# Side-chain replacements in a minibinder against a hemerythrin domain-containing protein

The target is a hemerythrin domain-containing protein from Nannocystis pusilla.

Target sequence: MPPLVCELTAHARAKEAVLYGHLLHDERARSRVVEALQELERIRAALTDLELLPAGDDKWPSRLAALADAVRNHFRVEKVELLAIARQALSKAQATELAASYLAERTRIKADLSCFAESR

Starting binder: MKKKKKERKKLLKKYLLRLMLYYQQLFDMYMENLYGDEDVEKKIKKEEKKAEELEKEVLEKAEKIFKEMEEEDE

Predicted starting complex, target first:
Amino acid sequence: MPPLVCELTAHARAKEAVLYGHLLHDERARSRVVEALQELERIRAALTDLELLPAGDDKWPSRLAALADAVRNHFRVEKVELLAIARQALSKAQATELAASYLAERTRIKADLSCFAESR
Amino acid sequence: MKKKKKERKKLLKKYLLRLMLYYQQLFDMYMENLYGDEDVEKKIKKEEKKAEELEKEVLEKAEKIFKEMEEEDE
Repeated sequence: MPPLVCELTAHARAKEAVLYGHLLHDERARSRVVEALQELERIRAALTDLELLPAGDDKWPSRLAALADAVRNHFRVEKVELLAIARQALSKAQATELAASYLAERTRIKADLSCFAESR
Repeated sequence: MKKKKKERKKLLKKYLLRLMLYYQQLFDMYMENLYGDEDVEKKIKKEEKKAEELEKEVLEKAEKIFKEMEEEDE
């Protein structure tokens, strides 16, 4: 798997499994988690649309700009809303544990995807 | 030709993936600072500015590449 795609895949899977999985059980965050999942699906659809767009199609710049905007907005919602709720709801120990779980899961998934097998 | 346009599409996709990876690195920093250390927050804001600059640069490069493709088709 190409290194950039591998990193993106591991990131998305770890985020869903750890952060979103935790926040789905918090009623303050649940609707925002559903929105974030919907945004990820819109991003995936936009990537598919770009792949299907013929090379040289004059819609490429506008489609790329729309995708970049969707990605930026998605990360803004995560920072401003989801992580803010997590910070308010979690003790220092719980927040440290959640962060460690995310990083461990990302590392595990990258190993499963063989992101590191080709690096030397 | 067809090969040249395919290579430019591949390059544009590579720019997009690099931007997406940079935003994901920002998320990693948010997670590592879930506790809210003020000094780390200042570093994150600095990296957020760099992400905004990278996005602008990526979009400008894509527009330039695409404009060059249109000029070649004339």

Every structure described here, and every gain, loss or neutral effect, is a computational estimate rather than a measurement.

## 1. Leu12Lys/Tyr30His

The starting binder is the first template. In its first helix, Leu12 rests against target Trp60, and Tyr30 against target Lys79 and Leu83. Our model suggests that the two replacements hinder recognition of the target.

His30 keeps both neighbors. Lys12 still meets Trp60 and forms a salt bridge with target Glu51, but binder Lys13 loses its own bridge to that residue. The new ion pair may simply displace an old one, while putting charge on a nonpolar patch.

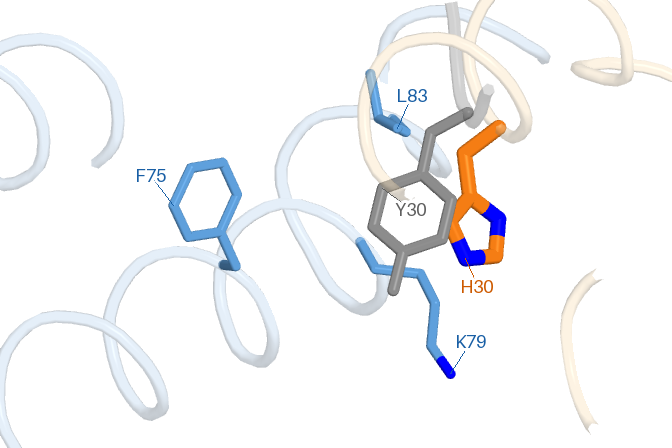
Tyr30His beside target Phe75, Lys79 and Leu83, with the old side chain gray, the new one orange and target residues blue. In every panel, a dashed line is a polar contact in that particular model; the text counts only contacts that most of the models share.

## 2. Tyr35Leu

Binder Tyr35, in the loop between the helices, lies against target Lys92. Predicted binding after the replacement is about the same, and the template stays.

Leu35 touches target Lys92 and Ala95, while binder Leu34 loses target Leu83. An aromatic ring appears dispensable here.

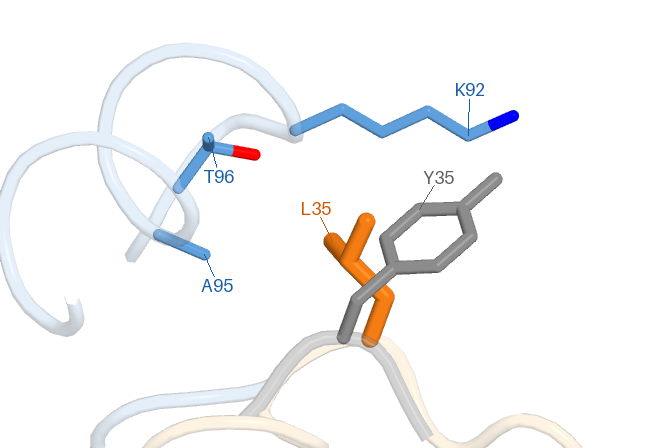
Tyr35Leu with target Lys92, Ala95 and Thr96.

## 3. Glu41Lys/Phe66Tyr

In the binder's second helix, Glu41 grazes target Lys79 and Arg87, and Phe66 covers target Gly56, Asp58, Trp60 and Pro61. The mutant comes out at about parity in predicted affinity and is not adopted.

Lys41 has no lasting contact, and Tyr66 retains only Asp58 and Pro61. New packing elsewhere, including binder Leu26 against target Phe75, may offset the losses.

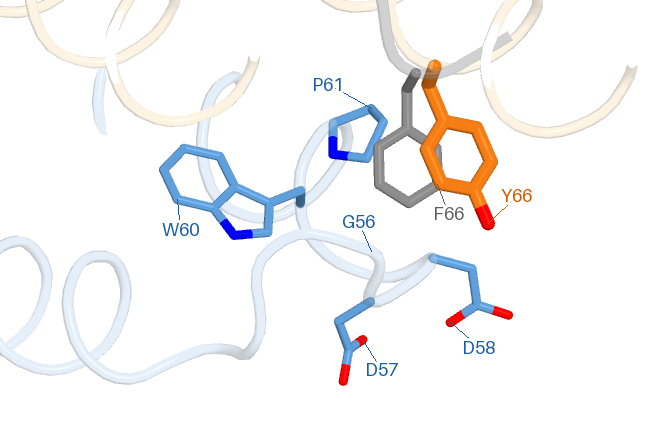
Phe66Tyr with target Gly56, Asp57, Asp58, Trp60 and Pro61.

## 4. Met20Ser/Met31Val

Both binder methionines occupy hydrophobic sites: Met20 among target Leu8, Leu47 and Val71, and Met31 among target Leu19, Leu98 and Tyr102. The model suggests that this pair of replacements impairs recognition.

Ser20 only brushes target Leu4 and Leu8. Val31 meets target Ala99 and Tyr102 but neither leucine. Shorter side chains probably leave these sites underfilled, though the cost cannot be divided between them.

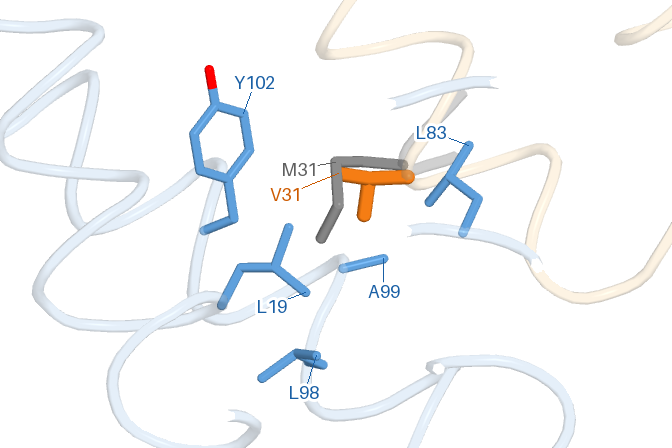
Met31Val with target Leu19, Leu83, Leu98, Ala99 and Tyr102.

## 5. Leu21Ser

Binder Leu21 leans on target Leu4 and Glu7. With serine in its place, computed binding is essentially unchanged, so the template is retained.

Ser21 makes no persistent contact, which suggests that the leucine's packing contributes little.

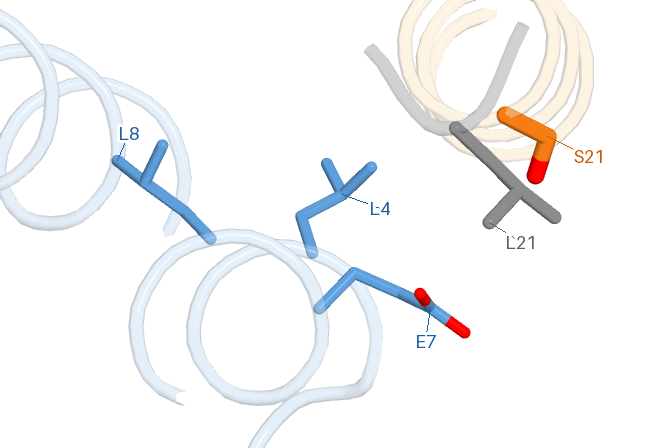
Leu21Ser with target Leu4, Glu7 and Leu8.

## 6. Tyr30Glu

Binder Tyr30 sits against target Lys79 and Leu83. Glutamate at this position gives a predicted gain in affinity, and the mutant becomes the template.

Glu30 keeps those contacts, reaches target Phe75, and forms salt bridges with target Lys79 and Arg87. Its methylene groups can still pack, while its carboxylate complements two positive charges. That pairing, unavailable to tyrosine or histidine, is the likely source of the gain.

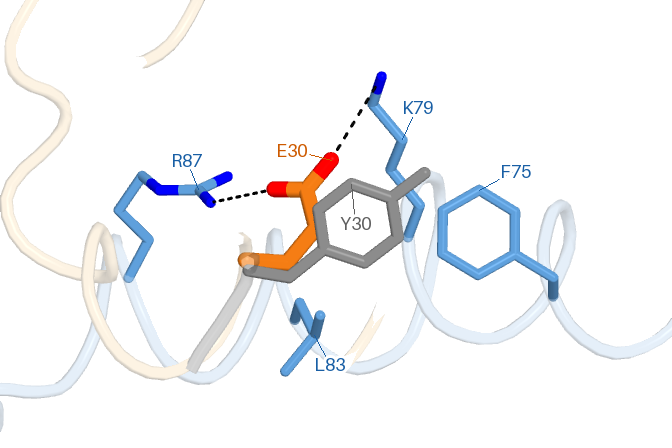
Tyr30Glu with target Phe75, Lys79, Leu83 and Arg87.

## 7. Leu16Arg/Glu32Phe

Binder Leu16 nestles against target Leu64 and Leu67, while binder Glu32 skims target Ala99 and Leu103. According to the model, these replacements hinder recognition.

Phe32 settles onto Ala99 and Leu103. Arg16 leaves both its leucines for target Leu47 and a salt bridge with target Glu51, and binder Lys9 loses its hydrogen bonds to the backbone of target Glu51 and Leu53. The new bridge may not repay the lost burial and hydrogen bonding.

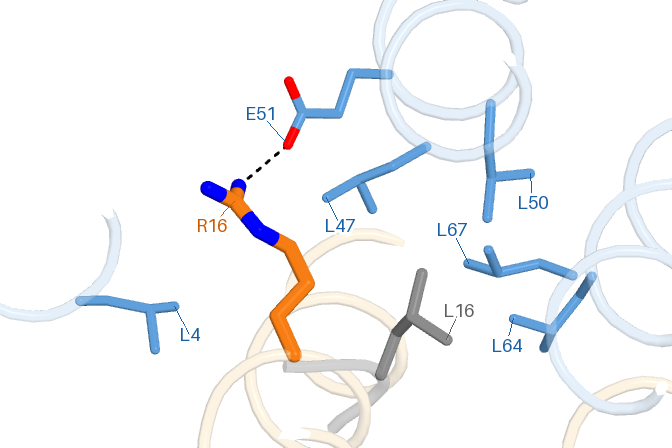
Leu16Arg with target Leu4, Leu47, Leu50, Glu51, Leu64 and Leu67.

## 8. Glu55Ile/Ala62Tyr/Glu63Leu

On the second helix, Glu55 contacts target Ala68 and forms a salt bridge with target Arg72. Binder Ala62 and Glu63 lightly touch target Leu64 and Pro61, respectively. Predicted binding after these replacements is greatly reduced.

Ile55 touches Arg72 without the bridge. Tyr62 lies on target Trp60, Pro61 and Leu64, Leu63 meets Pro61, and binder Leu12 loses Trp60. Crowding by the tyrosine and loss of the ion pair are both plausible causes.

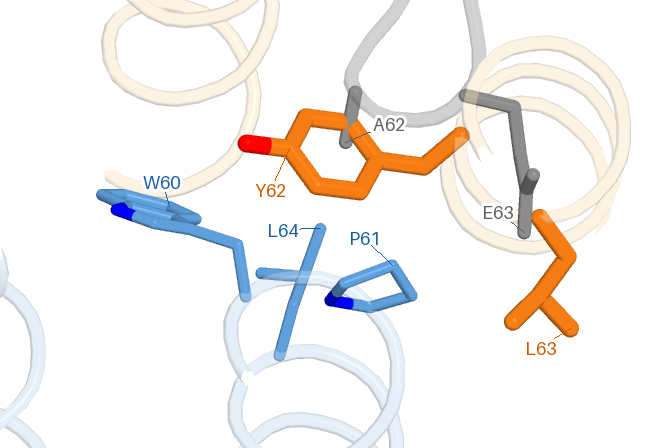
Ala62Tyr and Glu63Leu with target Trp60, Pro61 and Leu64.

## 9. Leu19Ile/Phe27Tyr

Binder Leu19 touches target Ala68. Binder Phe27 is surrounded by target His11, Lys15, Leu19, Glu78, Leu83 and Tyr102. The mutant shows a loss of predicted affinity.

Ile19 has no stable partner. Tyr27 gains target Phe75 and a hydrogen bond to Glu78, but gives up both leucines. The hydroxyl may draw the ring away from the pocket's nonpolar wall, although the isoleucine could also be responsible.

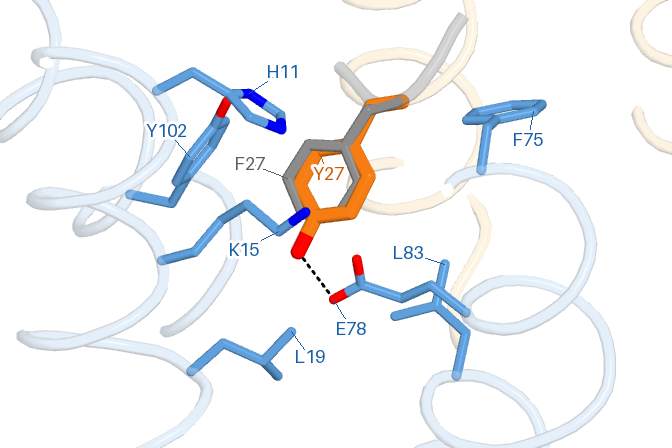
Phe27Tyr with target His11, Lys15, Leu19, Phe75, Glu78, Leu83 and Tyr102.

## 10. Lys9Glu/Phe27Leu/Glu32Asp

Binder Lys9 donates hydrogen bonds to the backbone of target Glu51 and Leu53. Phe27 occupies the pocket just described, and Glu32 is peripheral. Our model suggests that the combination weakens recognition.

Glu9 cannot donate those bonds and only grazes target Trp60. Leu27 reaches just Phe75, Glu78 and Leu83 on the target, and Asp32 stays marginal. The lost bonds or the emptier pocket could each explain the decline.

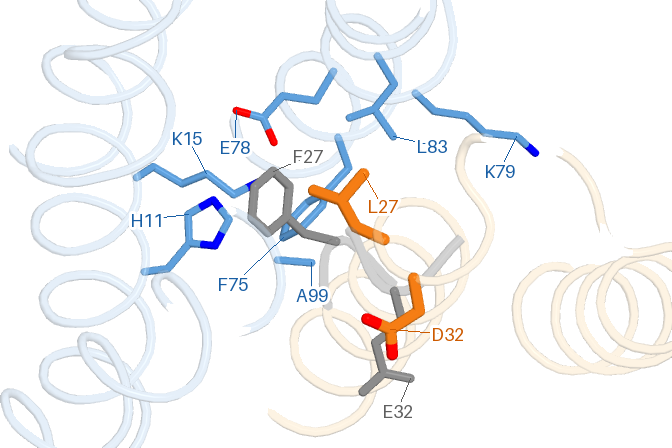
Phe27Leu and Glu32Asp with target His11, Lys15, Phe75, Glu78, Lys79, Leu83 and Ala99.

## 11. Leu12Phe/Leu21Phe/Glu30His

In the template, Leu12 meets target Trp60, Leu21 brushes target Leu4, Glu7 and Leu8, and Glu30 bridges to target Lys79 and Arg87. Binding after the three replacements is expected to fall.

Phe12 adds target Leu64, and Phe21 rests on Leu4 and Glu7. His30 preserves the packing but neither salt bridge. A cost from removing the carboxylate would agree with mutant 6, though the phenylalanines may share responsibility.

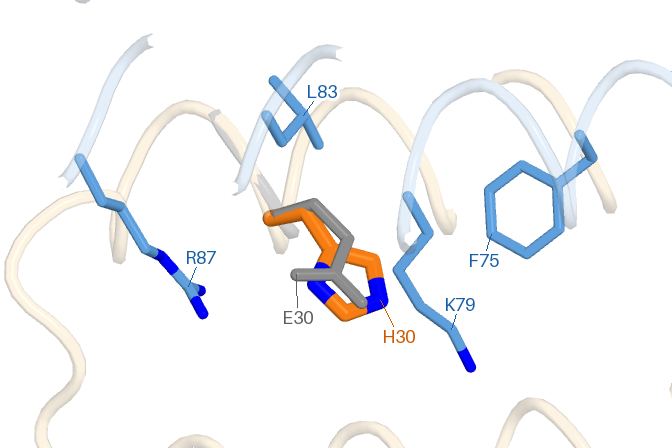
Glu30His with target Phe75, Lys79, Leu83 and Arg87.

## 12. Lys6Tyr/Tyr23Ile

Binder Lys6 has slight contact with target Ala55, whereas binder Tyr23 spans target Val71, Arg72 and Phe75. The mutant registers a loss in computed affinity.

Tyr6 remains marginal. Ile23 no longer reaches Arg72, and binder Glu30 and Glu48 lose Phe75. A broad ring probably covers this surface better than a short, branched side chain.

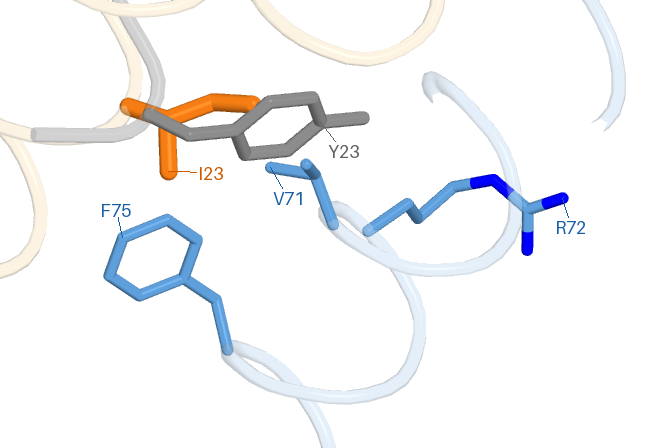
Tyr23Ile with target Val71, Arg72 and Phe75.

## 13. Leu12Phe/Tyr35Phe

Binder Leu12 and Tyr35 contact target Trp60 and Lys92, respectively. The model indicates that phenylalanine at both positions hinders recognition.

Phe35 touches target Ser91, Lys92 and Ala95, while Phe12 trades Trp60 for target Leu64. Because position 35 tolerates leucine, suspicion falls on position 12, although it is never replaced alone.

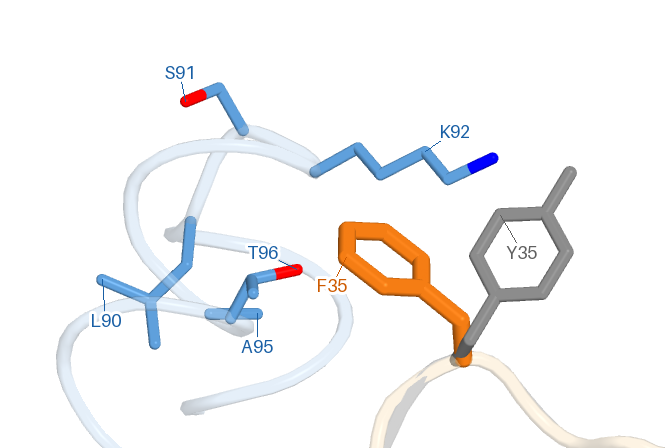
Tyr35Phe with target Leu90, Ser91, Lys92, Ala95 and Thr96.

## 14. Leu34Gly/Glu63Ala

Loop residue Leu34 contacts target Leu83 and Ala95, and its backbone hydrogen-bonds to target Arg87. Binder Glu63 grazes target Pro61. Modelled binding after the two replacements is reduced.

Gly34 keeps the hydrogen bond but loses the packing, and Ala63 has no steady contact. The missing leucine, perhaps together with a more flexible loop, is the likelier cause.

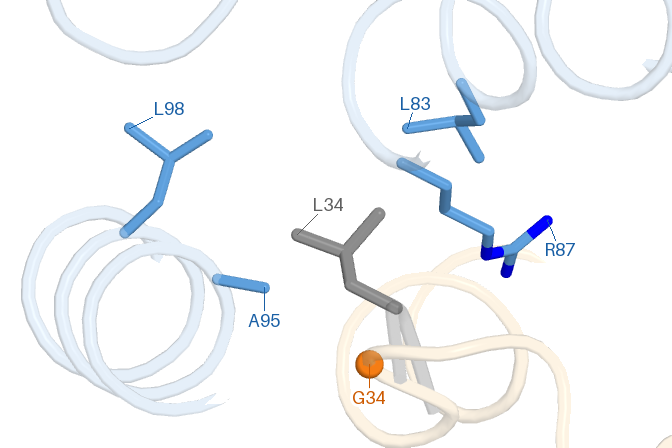
Leu34Gly with target Leu83, Arg87, Ala95 and Leu98.

## 15. Leu21Ser/Glu55Tyr/Met69Ile

Binder Leu21 is marginal, Glu55 meets target Ala68 and pairs with target Arg72, and Met69 brushes target Gly56. The mutant yields a large gain in predicted affinity and becomes the template.

Ser21 again has no lasting contact. Tyr55 lies across target Ala68, Asp69 and Arg72, hydrogen-bonding to Asp69, while Ile69 rests on target Asp58 and Pro61. Since Leu21Ser alone is neutral in mutant 5, the gain probably comes from one or both second-helix replacements. The salt bridge at position 55 appears expendable, at least when a ring and a hydrogen bond take its place.

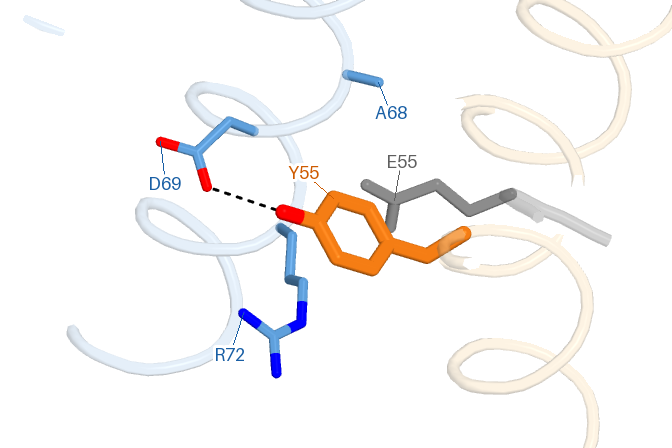
Glu55Tyr with target Ala68, Asp69 and Arg72.

## 16. Tyr22Met/Asp73Asn

Binder Tyr22 makes no regular contact with the target, and binder Asp73 lies near the like charge of target Asp58. Our model suggests that these replacements enhance recognition, and both enter the template.

Met22 likewise makes no steady contact, and Asn73 only skims Asp58. Relief of charge repulsion is the simplest explanation, though an indirect effect of Met22 remains possible.

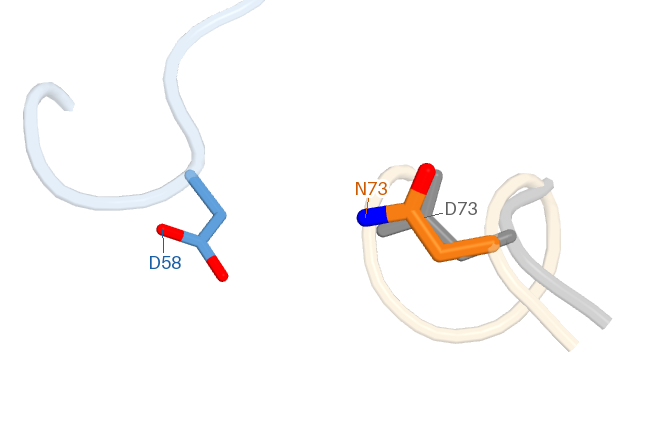
Asp73Asn with target Asp58.

## 17. Lys5His/Gln24Glu/Glu68Ile

Binder Lys5 touches target Ala55, Gln24 touches target His11, and Glu68 has no steady partner. Predicted binding after the replacements is roughly unchanged, and the template stands.

His5 adds target Gly56, Glu24 adds target Leu8, and Ile68 remains unengaged. Binder Ile69 loses target Pro61, so small changes may cancel.

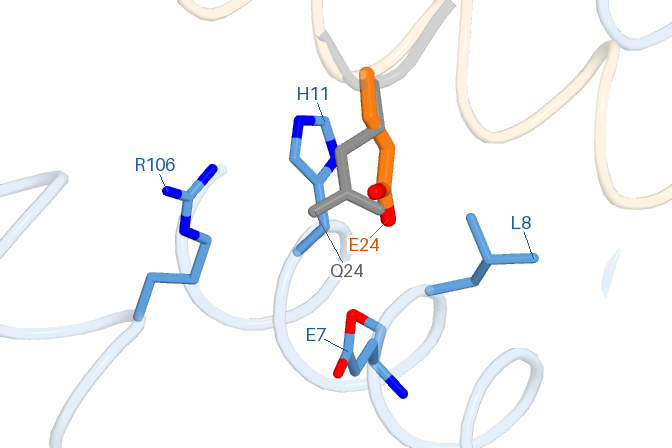
Gln24Glu with target Glu7, Leu8, His11 and Arg106.

## The resulting design

The best design is mutant 16, which carries Leu21Ser/Tyr22Met/Tyr30Glu/Glu55Tyr/Met69Ile/Asp73Asn. It is predicted to bind far better than the starting binder, with a confidently modelled interface.

Final binder: MKKKKKERKKLLKKYLLRLMSMYQQLFDMEMENLYGDEDVEKKIKKEEKKAEELYKEVLEKAEKIFKEIEEENE

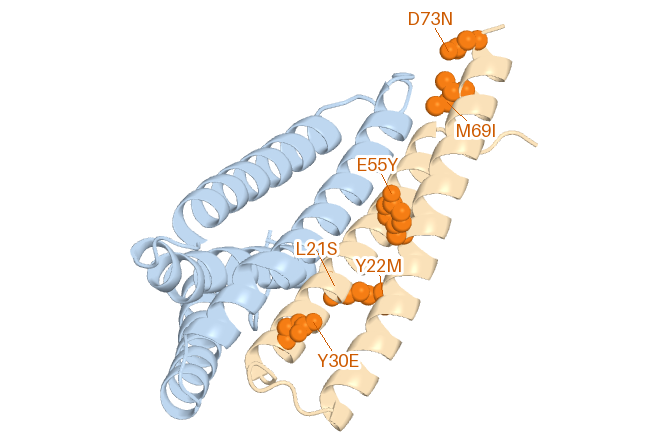
The final complex, with the target pale blue, the binder pale orange and side chains that differ from the start shown as orange spheres.

## What the target asks of a binder

The predictions favor a first helix that lays well-fitted hydrophobic side chains along the target: leucines at 12 and 16 near target Trp60 and Leu64, methionines at 20 and 31 in leucine-lined sites, tyrosine at 23 and phenylalanine at 27. Leu34 continues this surface into the loop. Most of these preferences are inferred from combined replacements.

Among polar residues, the clearest preference is for glutamate at 30, facing target Lys79 and Arg87. The models also favor keeping Lys9 to bond with the target backbone. On the second helix they favor Tyr55 beside target Asp69 and Arg72, Ile69 against target Pro61, and a neutral residue at 73 near target Asp58.

Binder positions 21 and 35 appear tolerant. The predictions argue against shortening the central hydrophobic side chains, putting charge at 12 or 16, and possibly adding bulk at 12 or 62. Extra contacts or a new salt bridge offer little predicted benefit when they displace interactions already in place.